The target was the GGDEF domain of DgcF, a probable diguanylate cyclase from Escherichia coli: QHLTVMLLDIDYFKSINDNYGHECGDKVLSVFARHIQKIVGDKGLVARMGGEEFAVAVPSVNPVDGLLMAEKIRKGVELQPFTWQQKTLYLTVSIGVGSGRASYLTLTDDFNKLMVEADTCLYRSKKDGRNRTSTMRY

The starting design was an 84-residue minibinder: SRTFKENVKLVKDFQKELDGIKKREDIIKLAEETAKNFPDFKDRLDKLVEKIKKNPGVPNEVHKRKLTNLLLLVFAFVMWKAMQ

In silico complex, binder last:
Amino acid sequence: QHLTVMLLDIDYFKSINDNYGHECGDKVLSVFARHIQKIVGDKGLVARMGGEEFAVAVPSVNPVDGLLMAEKIRKGVELQPFTWQQKTLYLTVSIGVGSGRASYLTLTDDFNKLMVEADTCLYRSKKDGRNRTSTMRY
Amino acid sequence: SRTFKENVKLVKDFQKELDGIKKREDIIKLAEETAKNFPDFKDRLDKLVEKIKKNPGVPNEVHKRKLTNLLLLVFAFVMWKAMQ
């Protein structure tokens, strides 16, 4: 069986707070959370890790499905302008994906390995120019 | 005992509650409630509660991140158990 985990970070979130205020940043976080939840649905758990970072855990029988889900999230954010007080803001997100085989007996170790993988990939997405999804296959 | 669907809902509810927590004491209460409801994870959750109590200078965000990781793991466990 497969497990997919994702770490997601809103690109330049500090600049949103700095330019538009904390109330705007809070609204961005709320809209972003709803967007992720809508796409993930009942297939996974969506969690806020803190600040502008989110995590998703999705049990998956096809290792490609998790990547397609991550790309659907990223593209949806890019294509959906955010409106604040009659102004249009364009948001992007960087995503790191950890995906691989997991088993019931080794689940803790499998999960931890995939979270480290997702974190490494998230860092790479940011270093490579943001607004992208990275996996170990890329 | 709870059904699979009830366990899934409970983990999702606990994560939603955690996302809104601002007080250190409420992080502890949620970790303790999680331990009560998911005994397979009691030892890990008790250790987290102990670390929270012993480290008053650590920001709540650090403690919340650790509990979130455990809830993600509990969710994966609940889903895998149902597939067996």

The site combined a largely hydrophobic patch of target strands, around L45, A47, M49 and P59, with a loop bearing Y104 and a helix bearing L107, T108 and F111. The binder laid helix 4 across it, supported by helices 1 and 3. All structures and binding effects here came from computation, not from experiment.

The first variant made two mutations in helix 4, T68A and F75Y. T68 had rested on target M49, and F75 on target G44 and L45. Predicted affinity rose, and this became the current lead. A68 kept its partner, while Y75 extended its reach to target P59. That broader packing may have helped, though neither mutation was tested alone.

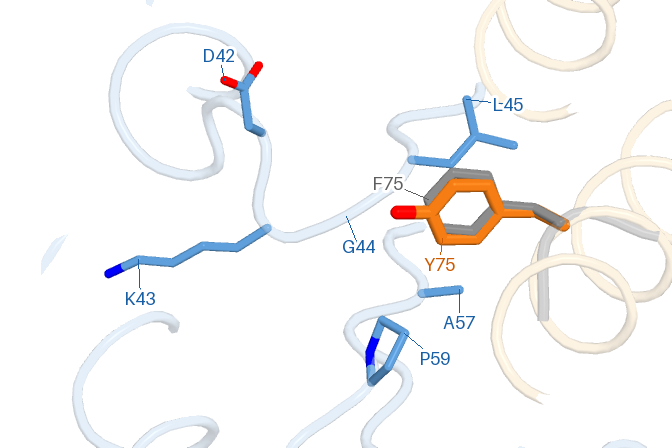
F75Y near target G44, L45 and P59, with the old side chain gray, the new one orange and target residues blue. Here and below, any dashes link polar atoms that lie close in one sampled model; the description keeps to bonds found in a majority of the models.

Next came Y75I and W80I. Y75 had covered target G44, L45 and P59, while W80 spanned the target's first residues, P59, A102, Y104 and L107. The pair was predicted to be harmless, and the current lead stayed. I75 held only target L45, and I80 also covered less, suggesting that neither ring was essential.

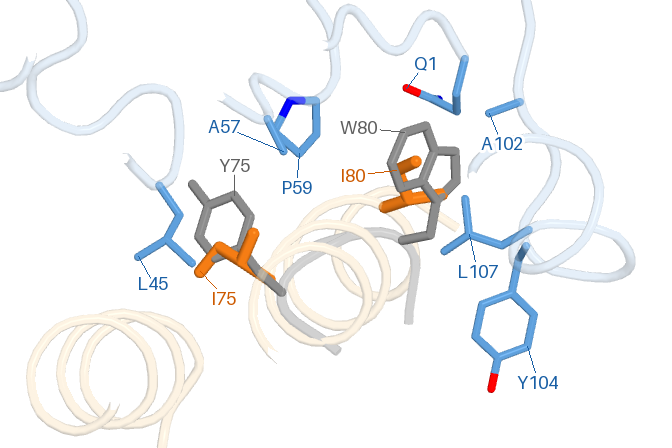
W80I and Y75I beside target Q1, L45, P59, Y104 and L107.

Another variant combined L73R, M79L, W80I and M83E. Alongside the broad footprint of W80, L73 had touched target L107, T108 and F111, M79 had touched P59, and M83 had grazed Q1. It scored level with the current lead and was set aside. R73 kept target F111 and hydrogen-bonded to N112, while E83 bonded to the backbone of target Q1. These polar contacts perhaps offset lost packing.

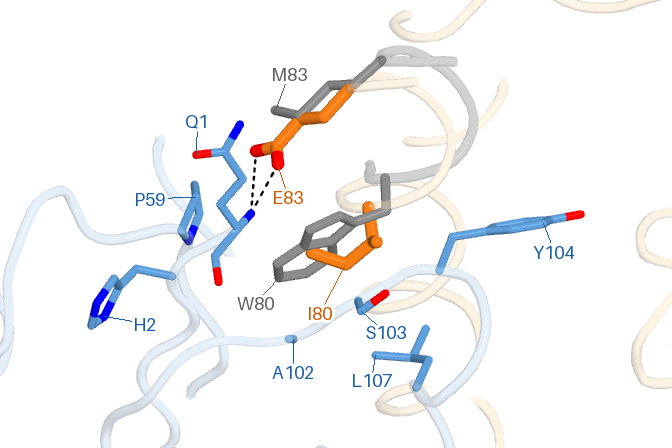
W80I and M83E beside target Q1, A102, S103 and Y104.

Then came R44K, V62T, N69Y and M83F. R44 had leaned on target T108, V62 had no lasting partner, N69 had skimmed target M49, F111 and M115, and M83 had brushed Q1. This variant scored above the current lead and replaced it. Y69 now packed against target M49, F111 and M115 and hydrogen-bonded to N112, and F83 settled on target Q1. Tyrosine plausibly suited a greasy patch with a polar rim, though the credit belonged to the whole set.

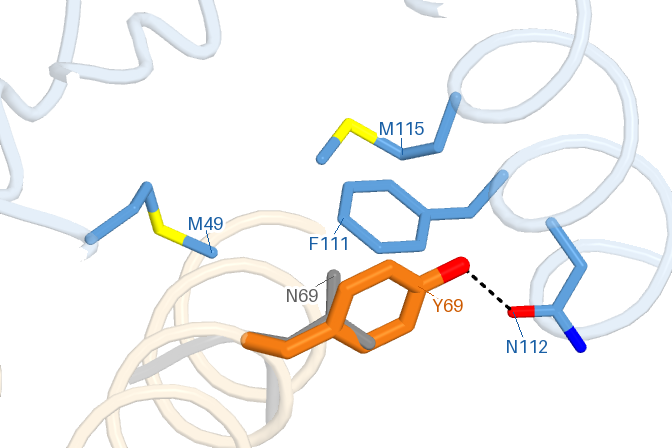
N69Y among target M49, F111, N112 and M115.

F77I and W80T replaced two rings that shared target Y104 and L107, with W80 also bonding to the backbone of target A102. Predicted affinity held steady, so the current lead remained. I77 kept L107, and T80 touched both shared partners. A new hydrogen bond from Y75 to the backbone of target G44 may have compensated for the smaller side chains.

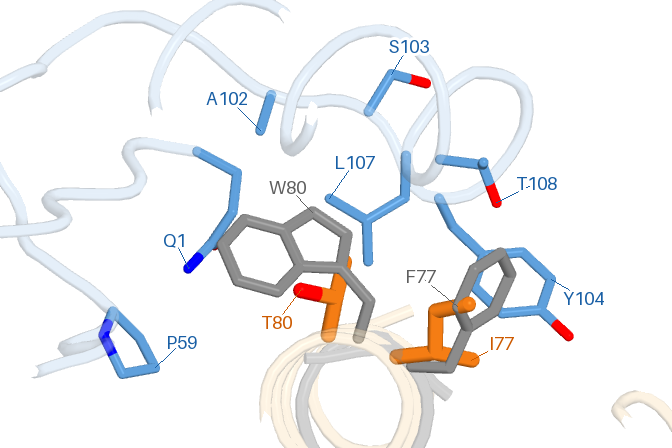
W80T and F77I beside target A102, Y104 and L107.

D19E and L73V altered a residue at the fringe of target R48 and one lying against target T108 and F111. The pair was predicted to be harmful and was dropped. V73 reached only F111, E19 stayed peripheral, and binder Q15, F77 and W80 each lost some packing. Valine, shorter and less comfortable in a helix than leucine, seemed the likelier cause.

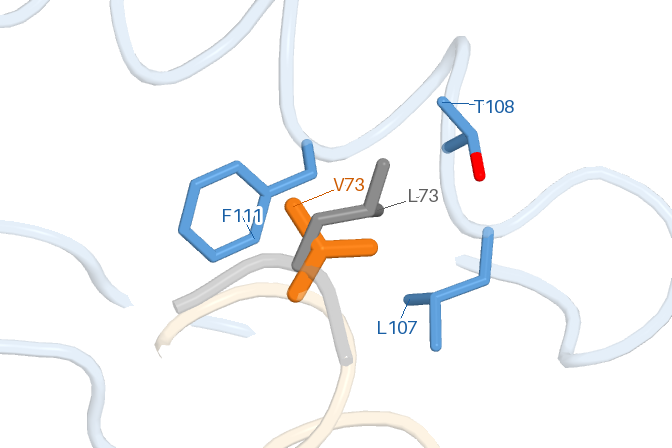
L73V beside target L107, T108 and F111.

Y69D and W80F changed the tyrosine on the target's M49 and F111 patch and the tryptophan near target Y104. The variant scored about even with the current lead and was not kept. The binder, however, sat differently: D69 bonded to target Q1 and S60, while F80 took over the patch around target M49 and F111. The charge may have been unwelcome there, so the tie did not show that aspartate could do tyrosine's job.

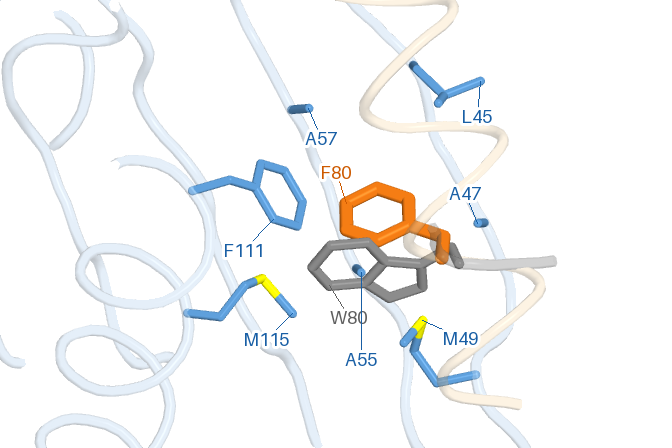
W80F near target L45, M49, F111 and M115, with the old binder laid onto the new pose.

K12S, Q15W, Y75F and W80G arrived together. K12, Q15 and Y75 had all touched target L45, and W80 had stretched from target Q1 to L107. Predicted affinity fell sharply, and the variant was discarded. No reliable arrangement emerged, so contacts could not explain the loss. Glycine may have loosened helix 4, or W15 may have crowded the target's strands.

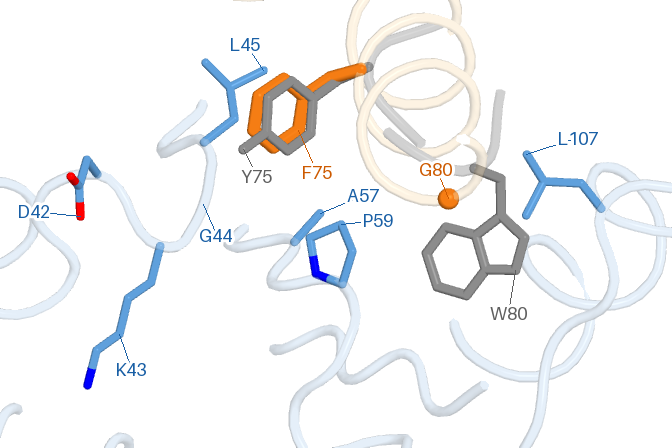
W80G and Y75F with target G44, L45, P59 and L107.

A68W and Y75S changed the alanine against target M49 and the tyrosine over target G44, L45 and P59. This variant scored far below the current lead. Again the binder could not be placed with confidence. Crowding at position 68 and lost hydrophobic cover at 75 were both plausible causes.

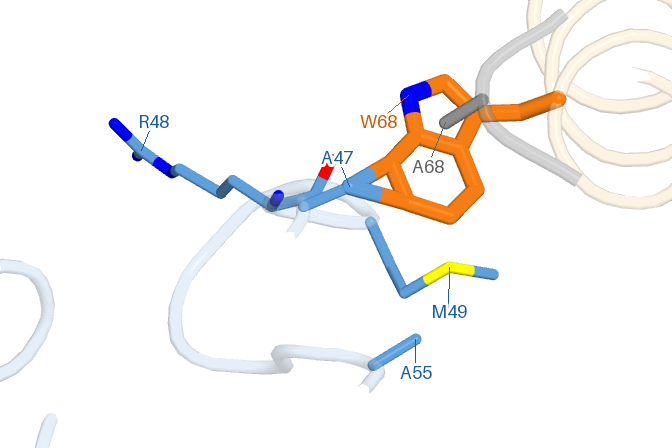
A68W with target A47, R48, M49 and A55.

A68W was also combined with L71K, F77H and W80T. A68 had met target M49, L71 had grazed L45, and F77 and W80 had shared target Y104 and L107. The set was predicted to be very harmful. W68 lay on target A47 and R48 instead of M49, and binder Q15 lost its packing on the strands. Since W80T had been tolerated earlier, bulk at 68 was a reasonable suspect, though L71K and F77H could have contributed.

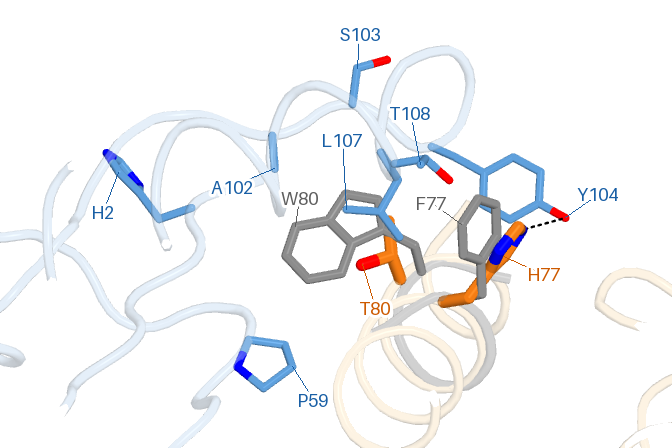
W80T and F77H beside target A102, Y104 and L107.

A68D and L73Y replaced side chains facing target M49 and target T108 and F111, respectively. Predicted affinity fell steeply, leaving the current lead in place. Although both new residues bonded to the target's backbone, D68 left M49, and binder R65 lost its salt bridge to target E53. A negative charge at 68 may have disturbed that corner.

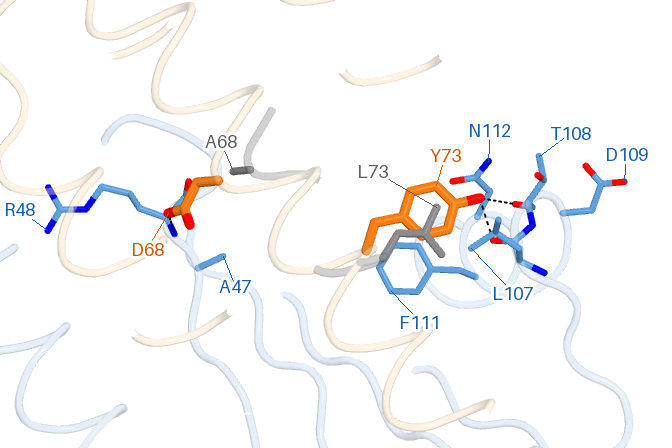
L73Y and A68D near target A47, R48, L107, T108 and F111.

The next variant carried F14Y, Q15M, Y69D and F83M. F14 had no consistent target contact, Q15 had lain on target L45 and A47, Y69 on the M49 patch, and F83 on Q1. Predicted affinity was about unchanged, and nothing was carried forward. The binder had repositioned, with M15 on target Y104 and L107, D69 by Q1 and S60, and M83 on M49. Aspartate again appeared to favor more polar surroundings.

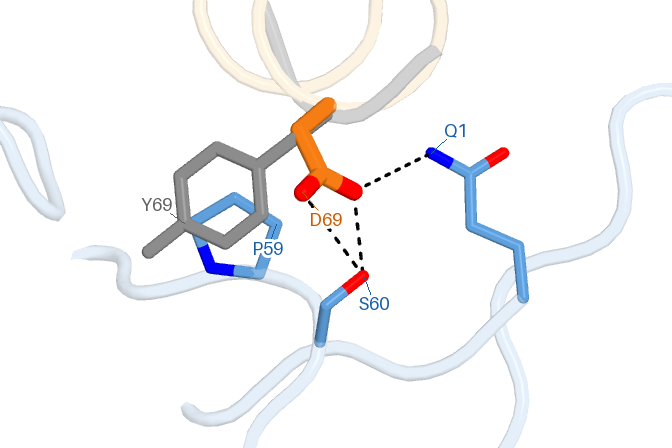
Y69D near target Q1, P59 and S60, with the old binder overlaid on the new pose.

Y75L and W80L put leucines in place of two rings that both touched target P59. They were predicted to be harmless but were not adopted. L75 kept target G44, L45 and P59, while L80 held only Q1 and P59. Leucine seemed an adequate substitute at 75, and new polar contacts from binder K12, including a salt bridge to target D42, may have covered the losses.

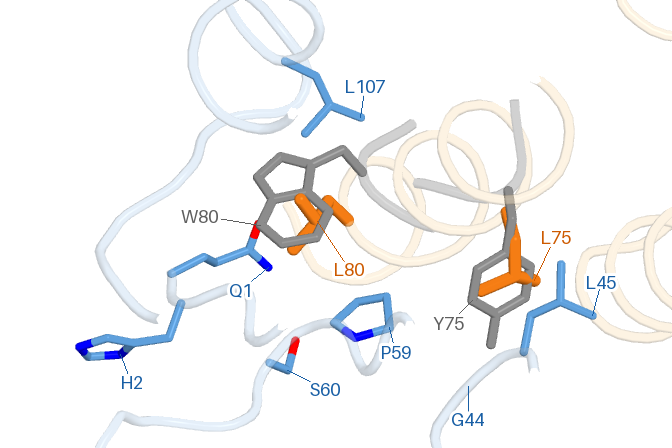
W80L and Y75L beside target Q1, G44, L45 and P59.

F77L and K81H followed. F77 had pressed against target Y104 and L107, while K81 had only brushed Y104. The variant scored below the current lead. L77 kept both partners and H81 gained packing on Y104, although binder Q84 lost its own. The contacts offered no clear explanation.

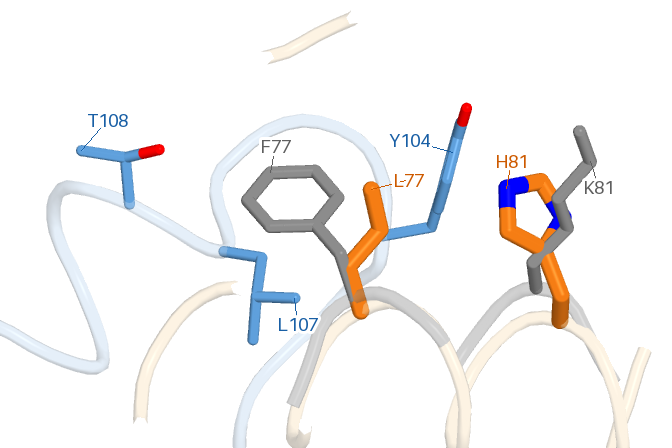
F77L and K81H beside target Y104, L107 and T108.

Q15F and Y69D changed the glutamine on target L45 and A47 and the tyrosine on target M49, F111 and M115. Predicted affinity hardly moved, and the current lead stood. F15 went to target Y104 and L107, and D69 to P59 and S60. Every variant containing Y69D had changed its placement, pointing to that mutation as the likely trigger.

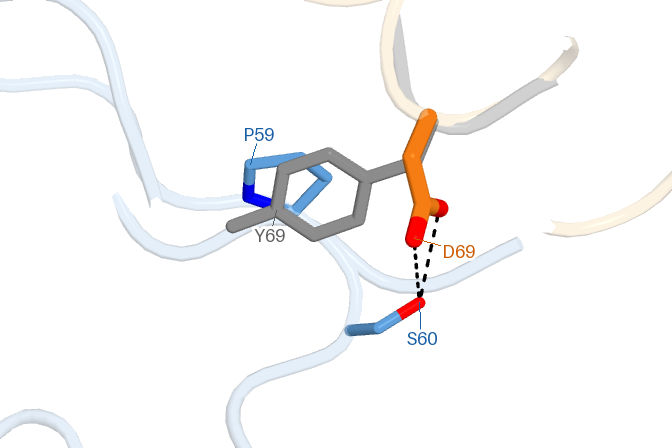
Y69D near target P59 and S60, with the old binder superimposed on the new pose.

V49I and W80I paired a helix 3 residue lacking any steady target contact with the tryptophan that spread from target Q1 to Y104 and L107. Together they were predicted to be helpful, giving a new current lead. I80 nestled against target Q1, L3 and Y104, while I49 stayed off the interface. Binder K44 gained packing and a hydrogen bond with target T108, and L73 regained target L107. W80I had brought no gain in other combinations, so V49I may have helped by adjusting the binder's helices, but its effect was not isolated.

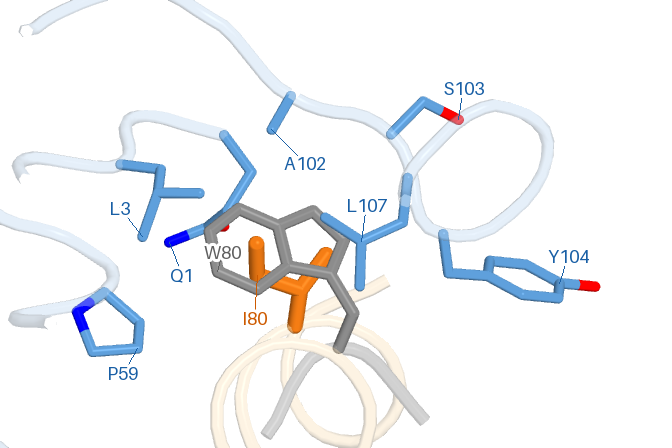
W80I among target Q1, L3, P59 and Y104.

That variant was the best overall, scoring far above the start with a confidently predicted interface. It carried R44K, V49I, V62T, T68A, N69Y, F75Y, W80I and M83F: SRTFKENVKLVKDFQKELDGIKKREDIIKLAEETAKNFPDFKDKLDKLIEKIKKNPGVPNETHKRKLAYLLLLVYAFVMIKAFQ

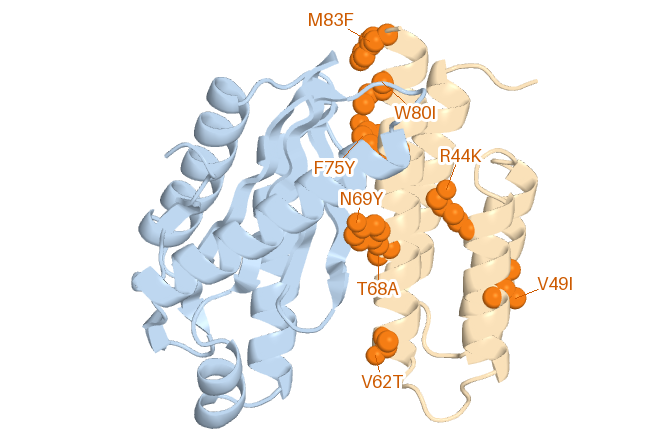
The final complex, with the target pale blue, the binder pale orange and side chains that differ from the start as orange spheres.

Taken together, the predictions favored a mostly hydrophobic face on helix 4. At its center, Y69 covered target M49, F111 and M115 and bonded to N112, while L72 and L73 joined the target's strand patch to its helix. Tyrosine at binder 75 covered target G44, L45 and P59, with leucine or isoleucine tolerated. Further along, F77 lay on target Y104 and L107, M79 lay on P59, and isoleucine sufficed at binder 80. Around the edges, K12 and Q15 rested on target L45, K44 bonded to T108, and R65 paired with E53.

The predictions also favored keeping binder position 68 small, since every variant with tryptophan or aspartate there fared far worse. Valine at 73, serine at 75, glycine at 80 and the F77L and K81H pair accompanied predicted losses, and aspartate at 69 accompanied a different placement without a gain. Because the mutations always came in groups, these were patterns to avoid rather than verdicts on single residues.